Interviewer: A tryptophan sits among aromatic neighbours at this site on ecarpholin S, a basic phospholipase A2 homolog from Echis carinatus.

The target is: SVVELGKMIIQETGKSPFPSYTSYGCFCGGGERGPPLDATDRCCLAHSCCYDTLPDCSPKTDRYKYKRENGEIICENSTSCKKRICECDKAVAVCLRKNLNTYNKKYTYYPNFWCKGDIEKC

The starting nanobody is: ELQLVESGGGLVQAGGSLTVSCAASGRTSNITAMGWSRQAPGKERELVAGIFADGSTLYADSVKGRFTISRDNAKNTLYLQMNSLKPEDTAMYYCAAQQVFFTSPSGVKIIDYWGQGTQVTVSG

This is the structural model for those sequences.
Amino acid sequence: SVVELGKMIIQETGKSPFPSYTSYGCFCGGGERGPPLDATDRCCLAHSCCYDTLPDCSPKTDRYKYKRENGEIICENSTSCKKRICECDKAVAVCLRKNLNTYNKKYTYYPNFWCKGDIEKC
Amino acid sequence: ELQLVESGGGLVQAGGSLTVSCAASGRTSNITAMGWSRQAPGKERELVAGIFADGSTLYADSVKGRFTISRDNAKNTLYLQMNSLKPEDTAMYYCAAQQVFFTSPSGVKIIDYWGQGTQVTVSG
Repeated sequence: SVVELGKMIIQETGKSPFPSYTSYGCFCGGGERGPPLDATDRCCLAHSCCYDTLPDCSPKTDRYKYKRENGEIICENSTSCKKRICECDKAVAVCLRKNLNTYNKKYTYYPNFWCKGDIEKC
Repeated sequence: ELQLVESGGGLVQAGGSLTVSCAASGRTSNITAMGWSRQAPGKERELVAGIFADGSTLYADSVKGRFTISRDNAKNTLYLQMNSLKPEDTAMYYCAAQQVFFTSPSGVKIIDYWGQGTQVTVSG
């Protein structure tokens, strides 16, 4: 769920998802139109695409468990949905961590009406 | 409430220049971005140029090198200087602004505003 995702993001990046990632660029926080602005925004596009592979799951509300071993996120879940949601969330948290050095504060509240073109496809 | 009023549109010959202005009035605090978009007949509205609160700018590829966005913070006025105008620049030009207000340590209100537009027509 958004609870576990938020914890992962804080633990990986040191940034709170609100406000750092809830309105960032064209895709962080639920945008549909591209192109992604930078590497951080591409992480969020990929995360949206990951959830799109799970049409019968509820990623925003379905709670799951995970643990850490030597800093790595380990998705421990008994159902296919919980495990696959956890893996999507792990991937974005790691991606955001990798791209912290190019995080751009001016994109934190990027106007959605500047995101051009058709709905971005996965 | 923030109000945006565009002015300066008109008819100009190809190759000519024109400046359009957008006066912001009312509650002008917390503007994080302002910009110009345009809509030609039969086309979707498109971004022309934007300016962020830190002064950094962005431009559509079709206007780079010909158009310059600027902002006078003392007058709360946004400008678009358009040089080397082409018939394909003919459009209704809209000013837009975004305000961001923090409502709590974990809450935010984001409000987008649009002006009524000013017509730019490039003949010949």

Designer: All structures and outcomes here are computed rather than measured. Numbering is sequential along each chain, and changes are always to the binder's best version so far, the incumbent.

Interviewer: True or false: Thr32 to Val, Ser106 to Phe and Ile110 to Phe would outperform the start.

Designer: False, they are predicted to underperform. Neither design docks convincingly, so contacts cannot explain why.

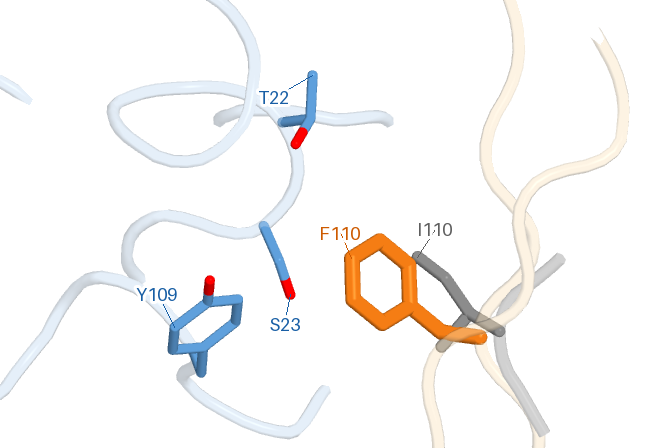
Ile110 to Phe near target Tyr109, with the old binder overlaid on the new pose (old side chain gray, new orange, target blue). The close-ups each come from a single predicted structure, whose polar contacts are dashed; the text follows the consensus of the predictions, so the two can differ.

Interviewer: Is weaker binding predicted for Phe52 to Arg with Ser106 to Phe?

Designer: No, slightly better binding is predicted, and both stay. A defined pose emerges: Arg52 in CDR2 hydrogen-bonds to the backbone of target Lys106 and Thr108 and rests against target Trp114. Binder Phe106 only grazes target Phe18.

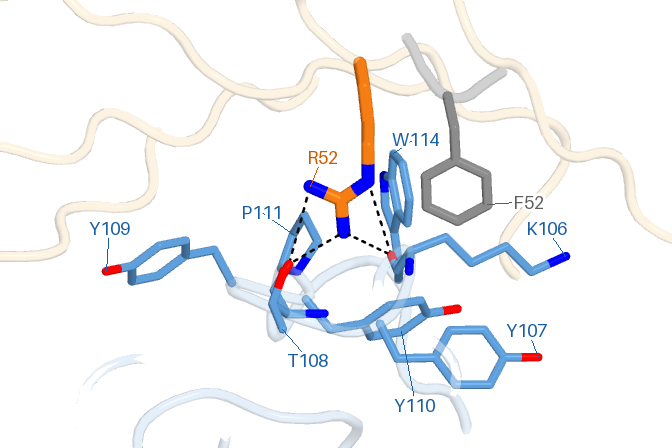
Phe52 to Arg beside target Lys106, Thr108 and Trp114.

Interviewer: Characterise Gln98 to Glu with Ile110 to Glu.

Designer: Impaired predicted binding, with no reliable pose. In CDR3, Gln98 meets target Pro111 and Phe113, while Ile110 brushes target Ser23 and Tyr109. These uncharged surfaces may suit carboxylates poorly.

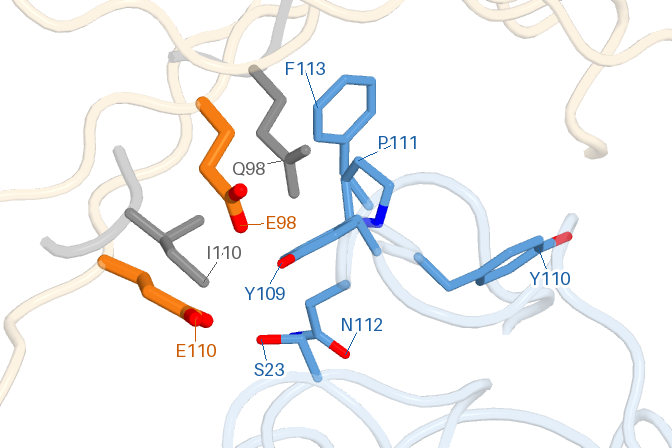
Gln98 to Glu and Ile110 to Glu near target Tyr109 and Phe113.

Interviewer: True or false: Ser56 to Tyr, Ile110 to Phe and Asp112 to Ile would beat the incumbent.

Designer: True, by prediction, and they carry forward. Unlike serine, Tyr56 holds against target Lys106 and Trp114. Phe110 firms up contact with target Ser23 and Tyr109, and Ile112 gives target Phe113 a nonpolar partner. Any of these could contribute.

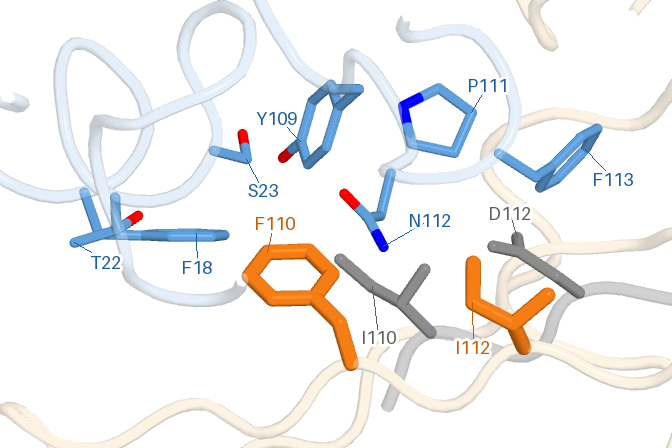
Ile110 to Phe and Asp112 to Ile near target Tyr109 and Phe113.

Interviewer: Are Ala53 to Thr, Pro105 to Leu and Val108 to Pro expected to weaken binding?

Designer: No, better binding is expected, and all are kept. Contacts don't explain it: binder positions 53 and 105 have no lasting ones, and Pro108 meets target Phe18 and Thr22 just as valine does.

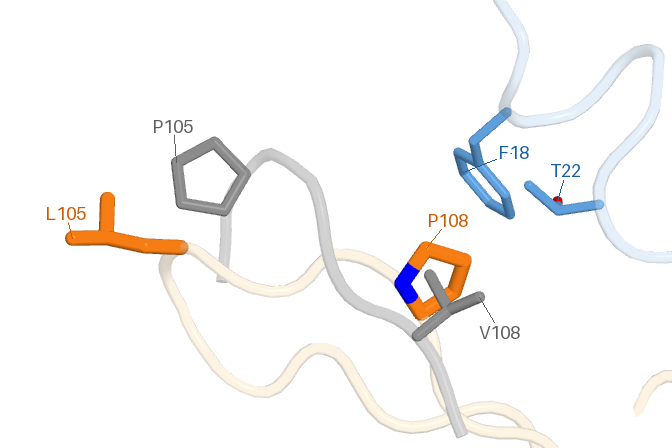
Val108 to Pro and Pro105 to Leu with target Phe18 and Thr22.

Interviewer: Characterise Arg52 to Lys, Tyr56 to Ser and Phe110 to Leu.

Designer: Greatly impaired predicted binding. Lys52 preserves the backbone bonds, but Ser56 scarcely reaches target Lys106 and misses its Trp114, while Leu110 loses target Thr22 and Ser23.

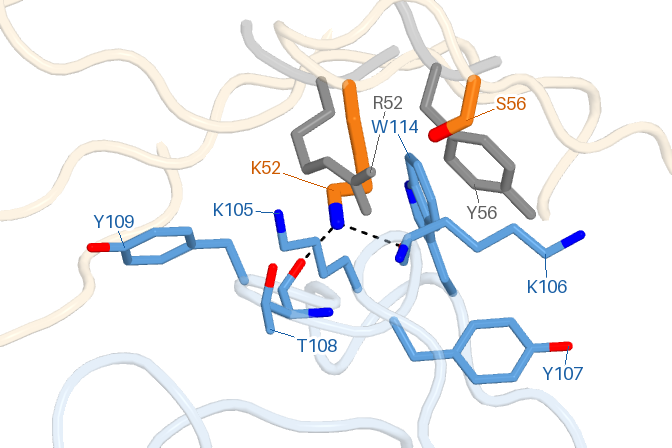
Arg52 to Lys and Tyr56 to Ser near target Lys106 and Trp114.

Interviewer: True or false: Leu58 to Ile with Ile112 to Asp would outperform the incumbent.

Designer: False, the pair is predicted to underperform. They still touch target Trp114 and Phe113 respectively, but aspartate puts charge against a nonpolar ring, and binder Arg52 loses its bond to target Thr108.

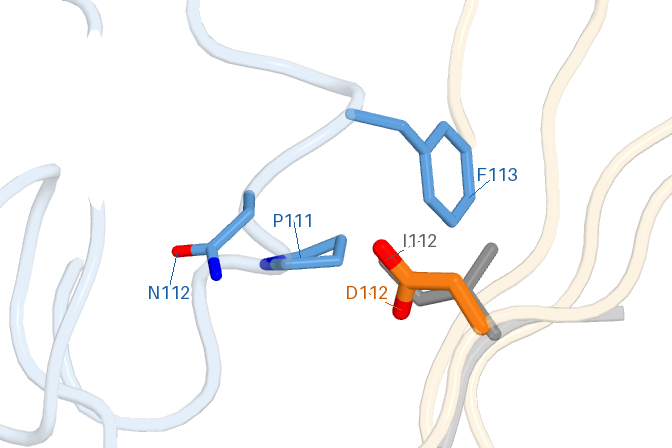
Ile112 to Asp beside target Phe113.

Interviewer: Is weaker binding expected from Thr32 to Phe, Ala33 to Val and Phe102 to Met?

Designer: Yes, far weaker binding is predicted, with uncertain docking. In CDR1, Thr32 lies against target Tyr109, and Ala33 against target Pro111 and Trp114, where valine may not fit. Binder Phe102's ring, which meets target Phe18, also goes.

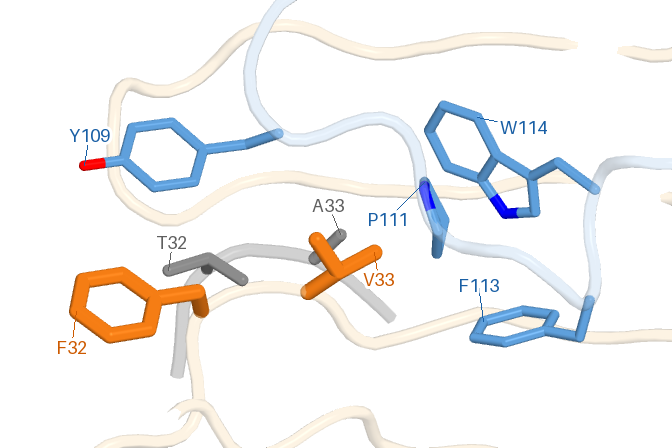
Ala33 to Val and Thr32 to Phe near target Tyr109 and Pro111.

Interviewer: Characterise Arg52 to Tyr, Tyr56 to Phe and Phe110 to Leu.

Designer: Severely impaired binding in the model, without a dependable pose. Tyrosine probably cannot reproduce arginine's bonds to the target backbone, though that change isn't isolated.

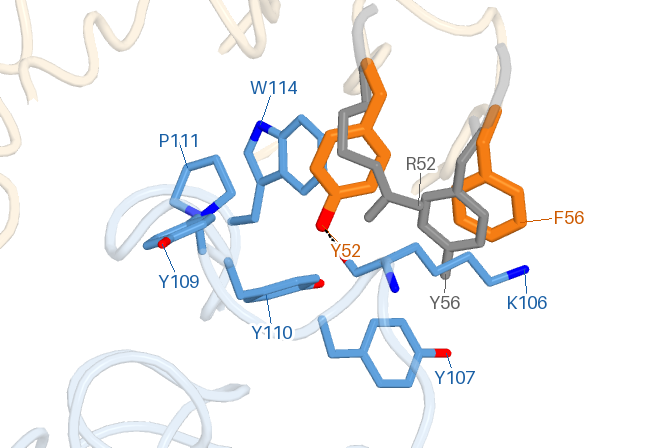
Arg52 to Tyr and Tyr56 to Phe, overlaid near target Lys106 and Trp114.

Interviewer: True or false: Tyr56 to Gln, Pro108 to Gln and Phe110 to Asn would beat the incumbent.

Designer: False, predicted binding is far worse and docking uncertain. Polar amides are presumably poor substitutes for rings covering target Trp114, Phe18 and Tyr109.

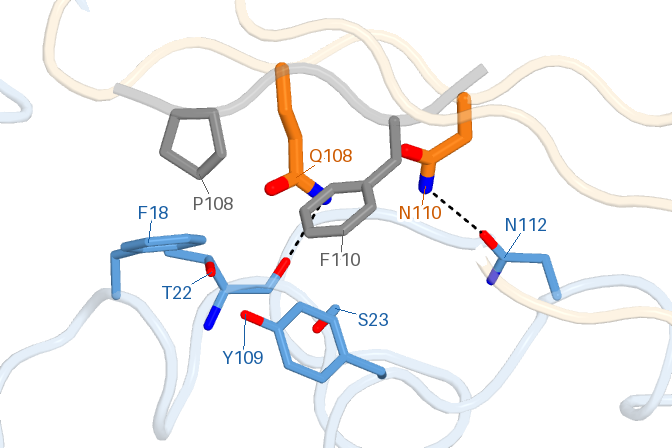
Phe110 to Asn and Pro108 to Gln near target Phe18 and Tyr109.

Interviewer: Are Arg52 to Phe, Pro108 to Val and Phe110 to Leu predicted to weaken binding?

Designer: Yes, much weaker binding is expected, with no settled pose. Phenylalanine's side chain cannot hydrogen-bond to the target backbone, a plausible cause, although the CDR3 changes may contribute.

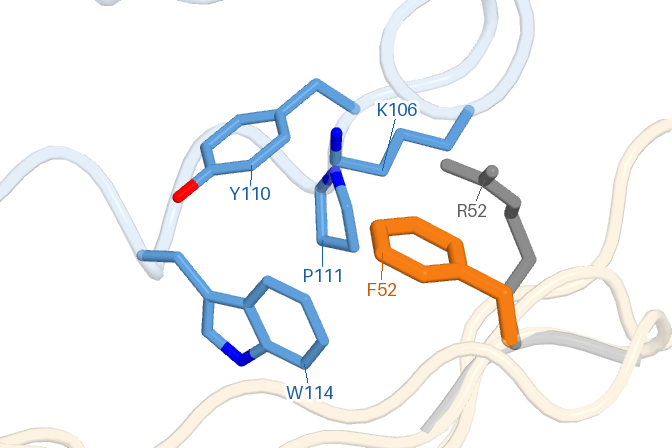
Arg52 to Phe, overlaid near target Lys106 and Trp114.

Interviewer: Characterise Arg52 to Lys, Tyr56 to Ser and Phe102 to Leu.

Designer: Impaired predicted binding. Lys52 keeps the backbone bonds and Leu102 still meets target Phe18, but Ser56 makes no lasting contact, which suggests the tyrosine is missed.

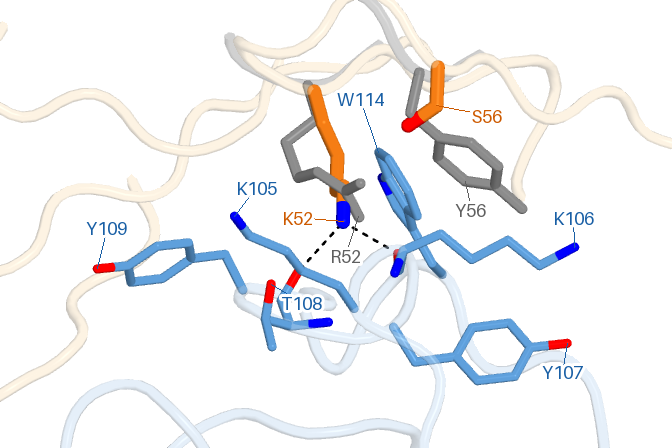
Arg52 to Lys and Tyr56 to Ser with target Lys106, Thr108 and Trp114.

Interviewer: True or false: Thr32 to Leu, Arg52 to Asp and Ala96 to Leu would outperform the incumbent.

Designer: False, the prediction is far worse, with no convincing placement. Aspartate cannot donate arginine's hydrogen bonds, and Leu96 may crowd target Phe113, which alanine already touches.

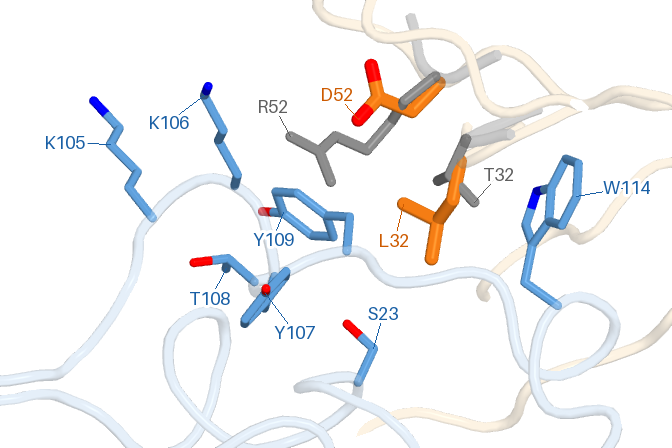
Arg52 to Asp and Thr32 to Leu near target Lys106 and Tyr109.

Interviewer: Is weaker binding expected from Thr32 to Trp with Gln98 to Asp?

Designer: Yes, weaker binding is predicted. Trp32 adds a bond to target Tyr109's backbone, but Asp98 trades target Pro111 for Phe113, and binder Phe102 leaves target Phe18. The rearrangement may outweigh the bond.

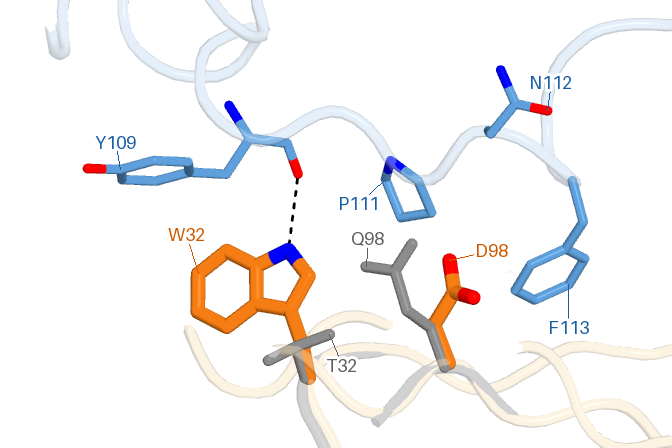
Gln98 to Asp and Thr32 to Trp, overlaid near target Tyr109 and Phe113.

Interviewer: Characterise Phe110 to Leu with Ile112 to Asp.

Designer: Impaired binding in the model. Leu110 keeps target Ser23 but loses its Thr22 and Tyr109, and aspartate again brings charge to target Phe113.

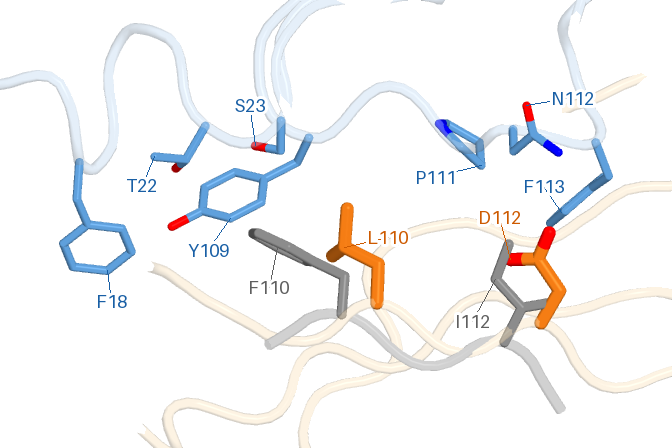
Phe110 to Leu and Ile112 to Asp near target Ser23 and Phe113.

Interviewer: True or false: Arg52 to Lys, Phe102 to Leu and Phe110 to Leu would beat the incumbent.

Designer: False, a rough tie is predicted, so the incumbent stays. Lysine keeps both backbone bonds, and the leucines cover target Phe18, Ser23 and Tyr109. Both earlier Lys52 rounds also remove binder Tyr56, making its loss their likely problem.

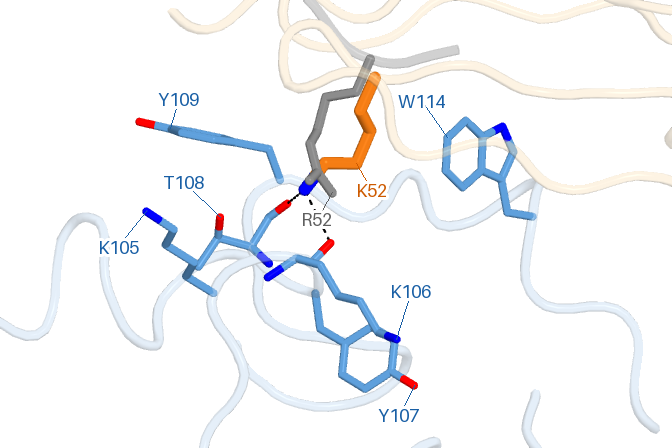
Arg52 to Lys beside target Lys106 and Thr108.

Interviewer: Is Ala33 to Ser with Thr103 to Pro predicted to weaken binding?

Designer: No, better binding is expected, and both are kept. Ser33 retains alanine's contacts with target Pro111 and Trp114 and adds a hydrogen bond to target Tyr109's backbone. Binder position 103 makes no stable contact either way, but proline might stiffen CDR3, so neither gets sole credit.

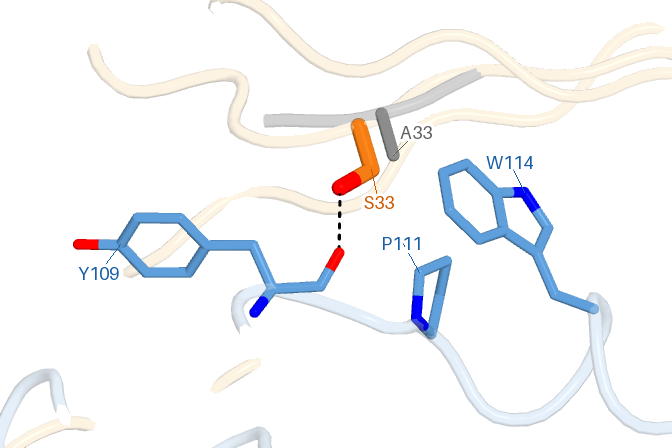
Ala33 to Ser beside target Tyr109, Pro111 and Trp114.

Interviewer: Which design is best overall?

Designer: This one, predicted to bind far better than the start, with moderate confidence in its interface. It carries Ser33, Arg52, Thr53, Tyr56, Pro103, Leu105, Phe106, Pro108, Phe110 and Ile112.

Its sequence is: ELQLVESGGGLVQAGGSLTVSCAASGRTSNITSMGWSRQAPGKERELVAGIRTDGYTLYADSVKGRFTISRDNAKNTLYLQMNSLKPEDTAMYYCAAQQVFFPSLFGPKFIIYWGQGTQVTVSG

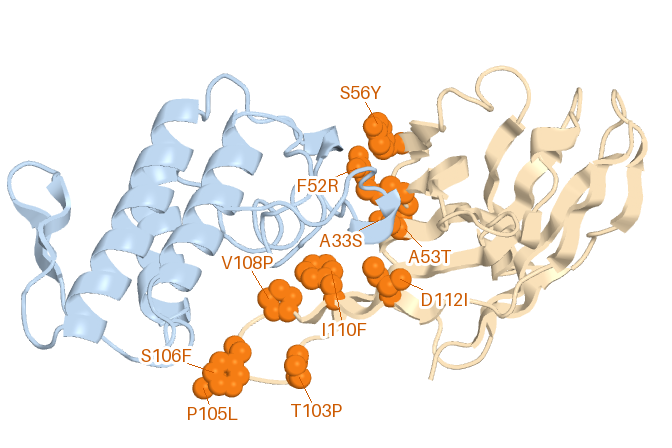
The final complex, target pale blue and binder pale orange, with side chains that differ from the start as orange spheres.

Interviewer: What does this target want from a binder?

Designer: The predictions favor hydrogen bonds to its backbone, surrounded by nonpolar packing. Binder position 52 suits a long donor, arginine or lysine, and 33 a small residue such as serine. Binder Tyr56 and Leu58 cover target Trp114, while binder Leu47, Ala96 and Ile112 meet target Phe113. Over target Phe18, Thr22, Ser23 and Tyr109, the models favor hydrophobic side chains at binder positions 102, 108 and 110, with leucine tolerated at 102 and 110 in one combination.

Because changes come in groups, the cautions are inferences: avoid aromatic or acidic residues at binder position 52, acids at 98, 110 and 112, extra bulk around 32 and 33, and losing the ring at 56.